User: The target is an XRE family transcriptional regulator from Pseudomonadota.

Target sequence: MADMTEEIMQTEEQRRAFGQRLKALRNQQRRTQKEVAGLIGLQLSQYNKYESGMHIPPADKLIQLAELFTTSIDYLLLGSSDEQLPLSNTRLIERLKALEECQLEEQETVIKLIDAVIMKSRVESAMRPVEQEKGS

Starting minibinder: SMTEEDEAALRRRARELKEDLEKDPEFGEIFKEHVSFDEVFAGLVAYFEATGSVDEAVDQVLTYLNRRMEELKAQ

Co-folded model of the target and the binder:
Amino acid sequence: MADMTEEIMQTEEQRRAFGQRLKALRNQQRRTQKEVAGLIGLQLSQYNKYESGMHIPPADKLIQLAELFTTSIDYLLLGSSDEQLPLSNTRLIERLKALEECQLEEQETVIKLIDAVIMKSRVESAMRPVEQEKGS
Amino acid sequence: SMTEEDEAALRRRARELKEDLEKDPEFGEIFKEHVSFDEVFAGLVAYFEATGSVDEAVDQVLTYLNRRMEELKAQ
């Protein structure tokens, strides 16, 4: 029965973390639990069970929540491996999503520009002297 | 401290919350039988005094009541 006990402990921890991520995302959008429940077709008390970590929602509600909060099901269920530094610039995120609708040739042109900017930034950072944190 | 305006707002929210709880497809009847308006209102006052936020107080009372309903159903 060690397997069953370990699964229960992991599931409970996962549910609490899932609920905390939902709460954080909802607060970023400045919505109440009642508003979110309404947007995905749930009663308020049902949604609260997800945010409080009592239950994990079914797959169709997970998809709806990921879309509503502009996040992935992976992040909702598993979080990130380290500190969250997602794109904070919603204009940038929206433009990247819109780019998927453009023709592939247009997408490649934009990708080349993005790569060039990133490469330039990395070269400039690598040429700047680093403090004594690591080398000396 | 809580003003008369805050108290009136909390009473309105308590009434709305109790009505919403009674619509729950699983626990609605249990909420009707076991949760009075006075209990919901008292909970909202307590959490509002602790958090300063009516919306957070509603969320906290709801979490408490959902857990209580799970316990009652297990009996």

Expert: All structures and binding outcomes here come from computational prediction, not from experiment.

User: What does L62I do? Leu62, in the binder's fourth helix, rests against target Leu44, Ser45 and Asn48.

Expert: Predicted binding is about the same, so the parent stays. Isoleucine reaches the same residues, probably because it is similarly sized and nonpolar.

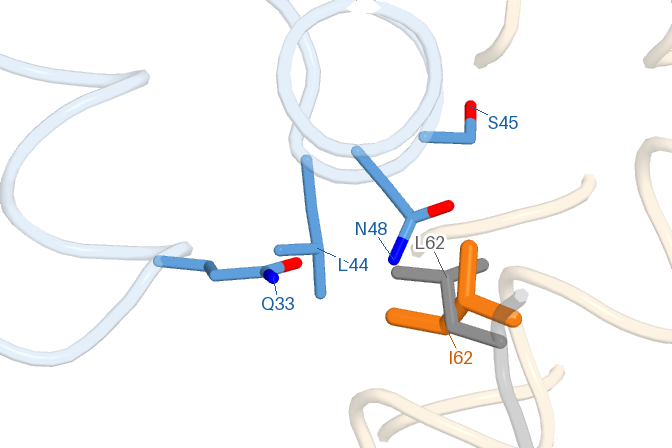
L62I near target Gln33, Leu44, Ser45 and Asn48, with the old side chain gray, the new one orange and target residues blue. Here and below, any dashes link polar atoms that lie close in one sampled model; a bond that most other predictions lack is treated as absent in the text.

User: And E26D+L62I? The binder's loop residue Glu26 forms a salt bridge with target Lys49.

Expert: This candidate is predicted to bind worse. Asp26 has no steady contact, and Ile62 loses target Ser45. Since L62I alone is tolerated, the likely cause is aspartate's shorter reach.

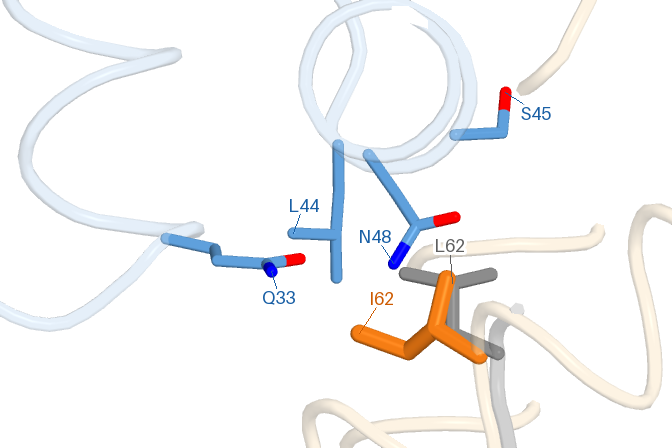
L62I with target Gln33, Leu44, Ser45 and Asn48.

User: F27D+L62Q? Phe27, in the same binder loop, lies against target Lys49.

Expert: The pair is predicted to bind far worse. Asp27 pairs with target Lys49 while Glu26 loses that bridge, and Gln62 hydrogen-bonds to target Gln33. These polar contacts may not repay the lost hydrophobic surface, though either mutation could be responsible.

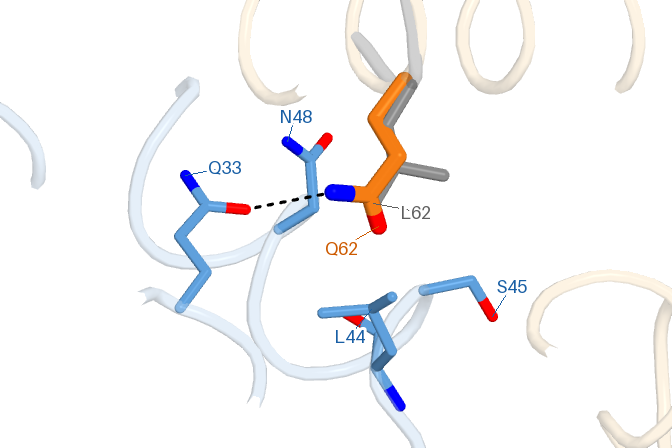
L62Q beside target Gln33, Leu44, Ser45 and Asn48.

User: What about L17V+D20H in the binder's first helix? Leu17 grazes target Leu44, and Asp20 forms a salt bridge with target Lys34.

Expert: It is predicted to bind far worse, and cannot be placed reliably on the target. Losing the acid or shrinking the leucine could each contribute.

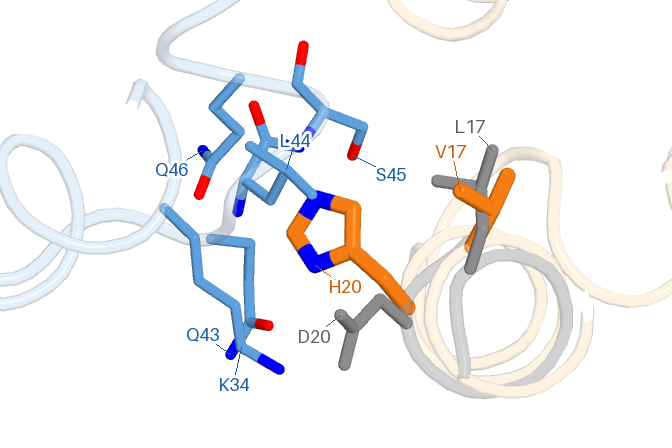
L17V+D20H, overlaid on the parent's pose, with target Lys34, Gln43, Leu44, Ser45 and Gln46.

User: And D20G, changing only that aspartate?

Expert: Alone, it is predicted to bind far worse. Gly20 only brushes target Gln43, and binder Asp59 loses its bridge to target Arg26. Glycine offers no charge and may also loosen the helix.

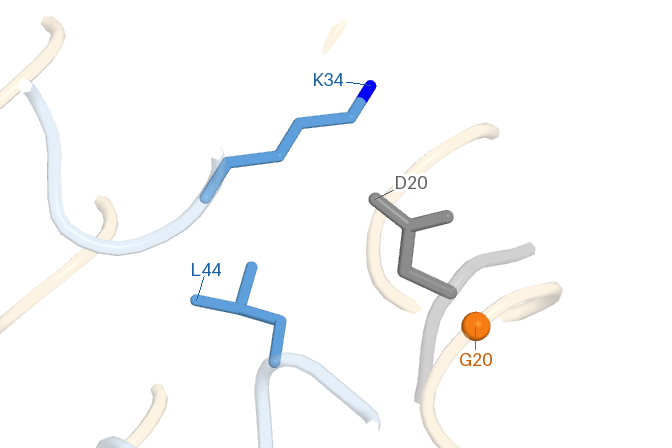
D20G with target Lys34 and Leu44.

User: E26K reverses the charge facing target Lys49. What happens?

Expert: The candidate is predicted to bind far worse, with no dependable placement. Repulsion between the lysines plausibly replaces the salt bridge.

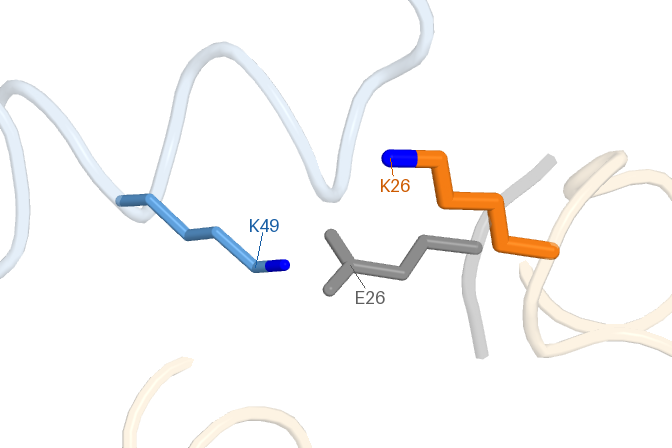
E26K and target Lys49.

User: D59Q+E70H, in the fourth helix? Binder Asp59 bridges to target Arg26 and contacts Gln33 and Asn48, with the like-charged Glu51 nearby. Binder Glu70 leans on target Met54.

Expert: Together they are predicted to bind worse. Gln59 hydrogen-bonds to target Gln33's backbone but lacks the Arg26 bridge, while His70 still meets Met54. The bridges from binder Asp20 and Glu56 also go, although Glu16 picks up target Lys34. Weaker charge pairing may explain it, but neither mutation is isolated.

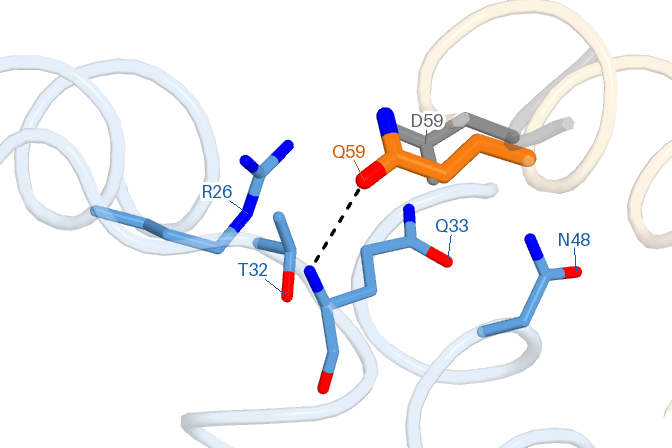
D59Q among target Arg26, Thr32, Gln33 and Asn48.

User: L21M+E33R? Leu21, in the binder's first helix, skims target Ser45. Glu33, in its second, has no steady target contact.

Expert: This one is predicted to bind better and becomes the parent. Met21 still only skims Ser45, and Arg33 has no steady contact either. Binder Glu16 takes over target Lys34 from Asp20, which now hydrogen-bonds around target Gln43, Leu44 and Ser45. The mutated residues' contacts don't explain the gain, and neither can be credited alone.

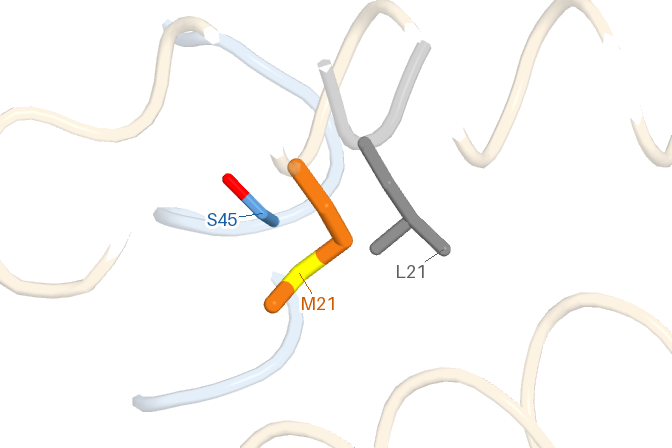
L21M next to target Ser45.

User: How does L62M fare? Binder Leu62 still sits against target Leu44, Ser45 and Asn48.

Expert: It is predicted to bind about as well as the parent, which stays. Methionine covers the same patch, suggesting that the exact nonpolar shape matters little.

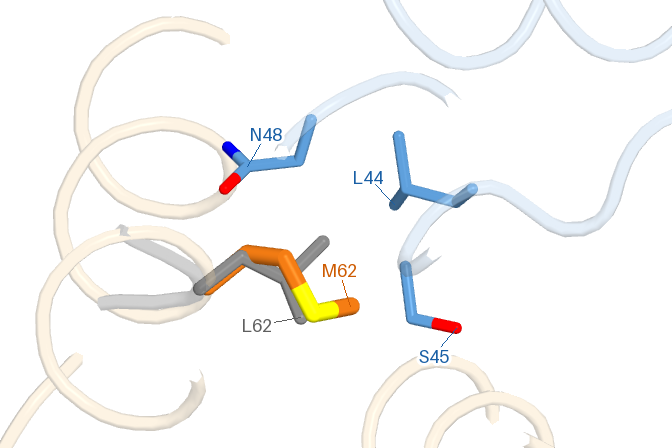
L62M against target Leu44, Ser45 and Asn48.

User: E26K+V58T? Binder Glu26 now hydrogen-bonds to target His55 besides bridging to Lys49. Val58, in the fourth helix, lightly touches target Leu44.

Expert: The result is predicted to bind far worse, and its position is uncertain. E26K did as much alone on the earlier parent, so charge reversal probably suffices.

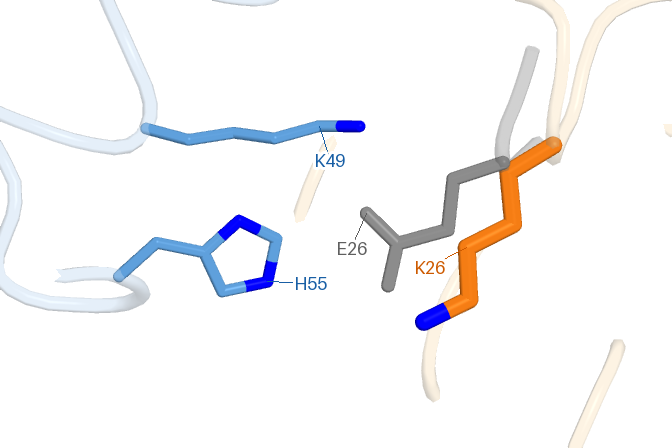
E26K with target Lys49 and His55.

User: F27R+L62Y? Binder Phe27 now contacts target Lys49 and Met54, and Leu62 keeps its usual patch.

Expert: This pair is predicted to bind far worse, with no trustworthy arrangement. Arginine might repel target Lys49, but this candidate cannot separate that from tyrosine's bulk.

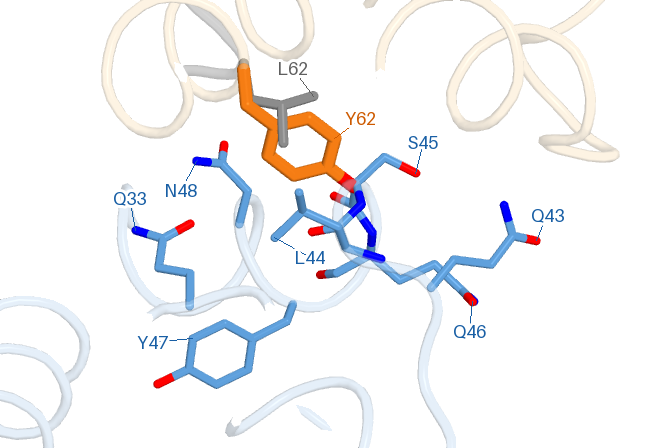
L62Y, overlaid on the parent's pose, with target Gln33, Gln43, Leu44, Ser45, Gln46, Tyr47 and Asn48.

User: What about N66Y? Asn66, in the binder's fourth helix, hydrogen-bonds to target Asn48 and the Ser45 backbone, and touches Lys49 and Met54.

Expert: Tyrosine is predicted to bind worse. The binder shifts, and Tyr66 lies against target Leu44, Ser45 and Asn48 without those hydrogen bonds. The ring may be too large for the original fit.

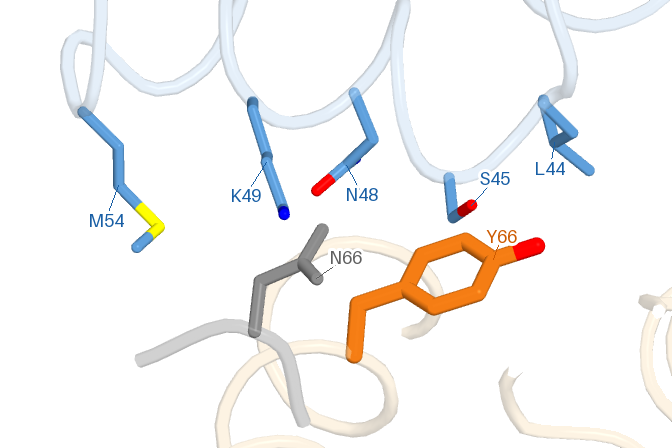
N66Y amid target Leu44, Ser45, Asn48, Lys49 and Met54.

User: D20N+D24E? Binder Asp20 hydrogen-bonds to target Gln43, Leu44 and Ser45. In the loop, Asp24 hydrogen-bonds to target Ser45 and bridges to Lys49.

Expert: The candidate is predicted to bind far worse and finds no reliable position. Removing one charge and lengthening the other side chain may disrupt the network around Ser45, though their shares are unknown.

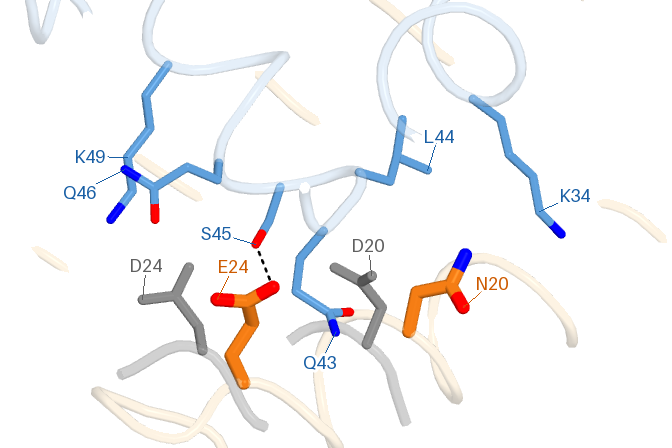
D20N+D24E with target Lys34, Gln43, Leu44, Ser45, Gln46 and Lys49.

User: And L62Y by itself, on the patch of target Leu44, Ser45 and Asn48?

Expert: Predicted binding hardly changes, and the parent stays. Tyr62 keeps those contacts, while binder Asp20 trades some hydrogen bonds. This points to F27R as the likely problem in the earlier pair.

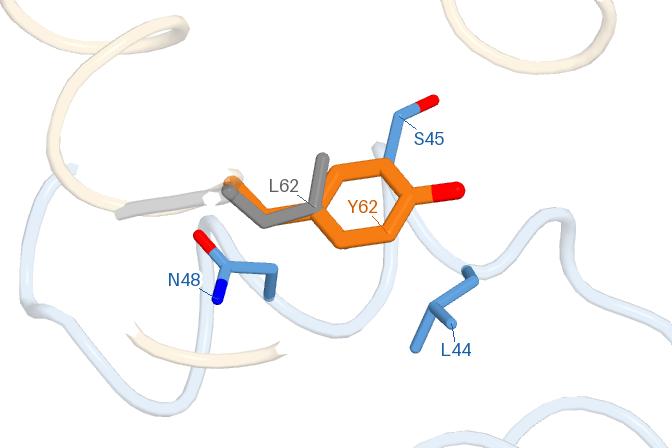
L62Y facing target Leu44, Ser45 and Asn48.

User: E70A shortens the binder side chain resting on target Met54. Does that matter?

Expert: It is predicted to bind much as before, so it is not carried forward. Ala70 scarcely reaches Met54, suggesting that this contact contributes little.

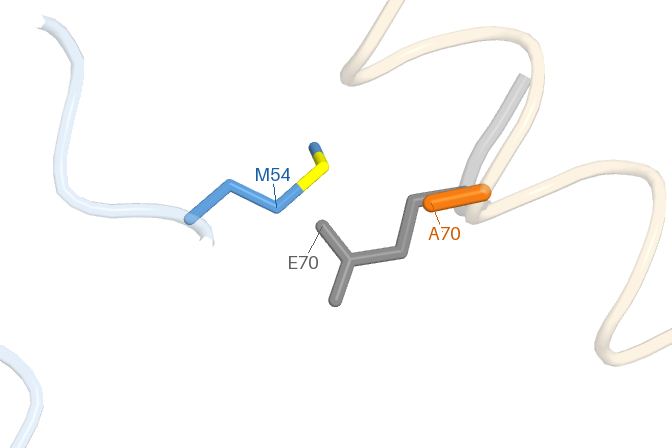
E70A near target Met54.

User: E56V+N66Q? Glu56, in the binder's fourth helix, bridges to target Lys23, and Asn66 hydrogen-bonds to target Ser45 and Asn48.

Expert: These mutations are predicted to bind worse. Val56 makes no steady contact, while Gln66 keeps both hydrogen bonds. The missing salt bridge is a plausible cause, but glutamine's extra length could contribute.

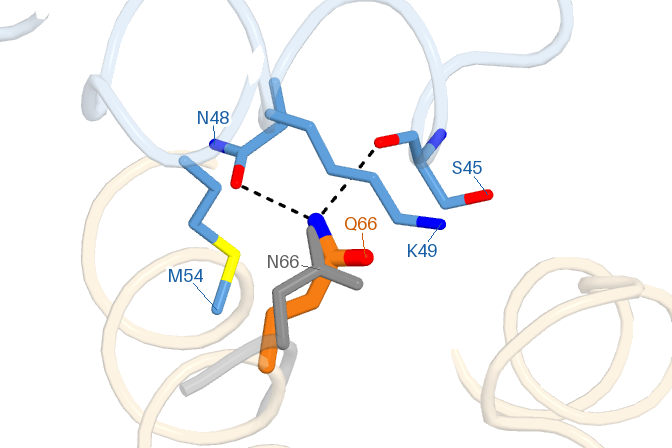
N66Q with target Ser45, Asn48, Lys49 and Met54.

User: What does N66V do at that same hydrogen-bonding position?

Expert: Valine is predicted to bind better, making this the new parent. It nestles against target Ser45, Asn48 and Lys49 without the hydrogen bonds. Binder Asp20 regains target Lys34, but that also happens with N66Y, so it cannot alone explain the gain. A compact nonpolar side chain probably fits better here, with less cost in shedding water.

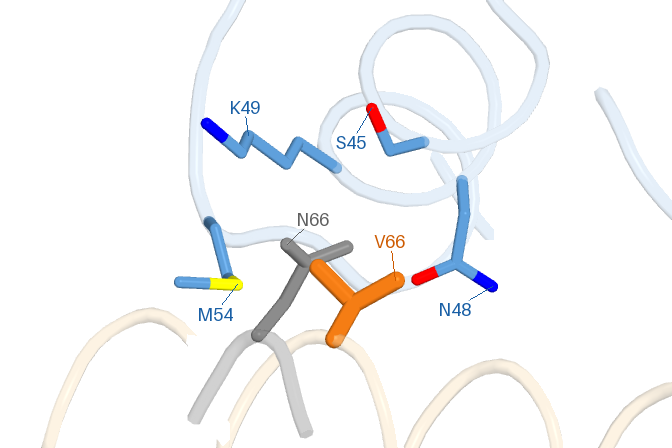
N66V beside target Ser45, Asn48, Lys49 and Met54.

User: Which design comes out best overall?

Expert: The one carrying L21M+E33R+N66V, which is predicted to bind far better than the start, with a confidently modelled interface.

Final sequence: SMTEEDEAALRRRARELKEDMEKDPEFGEIFKRHVSFDEVFAGLVAYFEATGSVDEAVDQVLTYLVRRMEELKAQ

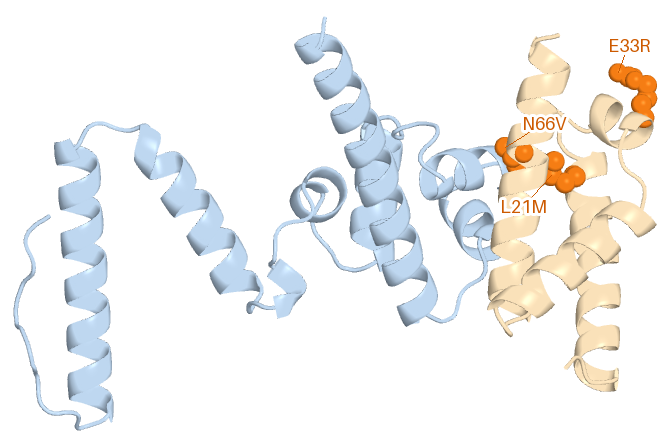
The final complex, with the target pale blue, the binder pale orange and the side chains changed from the start as orange spheres.

User: What does this target want from a binder?

Expert: The predictions favor acidic side chains facing the target's positive charges. The clearest cases are binder Asp20, near target Lys34 and Leu44, and Glu26, which seems to need both its charge and its length to reach target Lys49. Binder Glu56 and Asp59, paired with target Lys23 and Arg26, also look worth keeping, as do Asp24 by target Ser45 and Phe27 against Lys49, though these change only in paired mutations.

Over target Leu44, Ser45 and Asn48, the predictions favor hydrophobic contact. Binder position 62 accepts leucine, isoleucine, methionine or tyrosine, while position 66 does best with compact valine. Position 70 tolerates alanine. They disfavor glycine at 20, a shorter acid at 26, a large ring at 66, and positive charge in the loop facing target Lys49.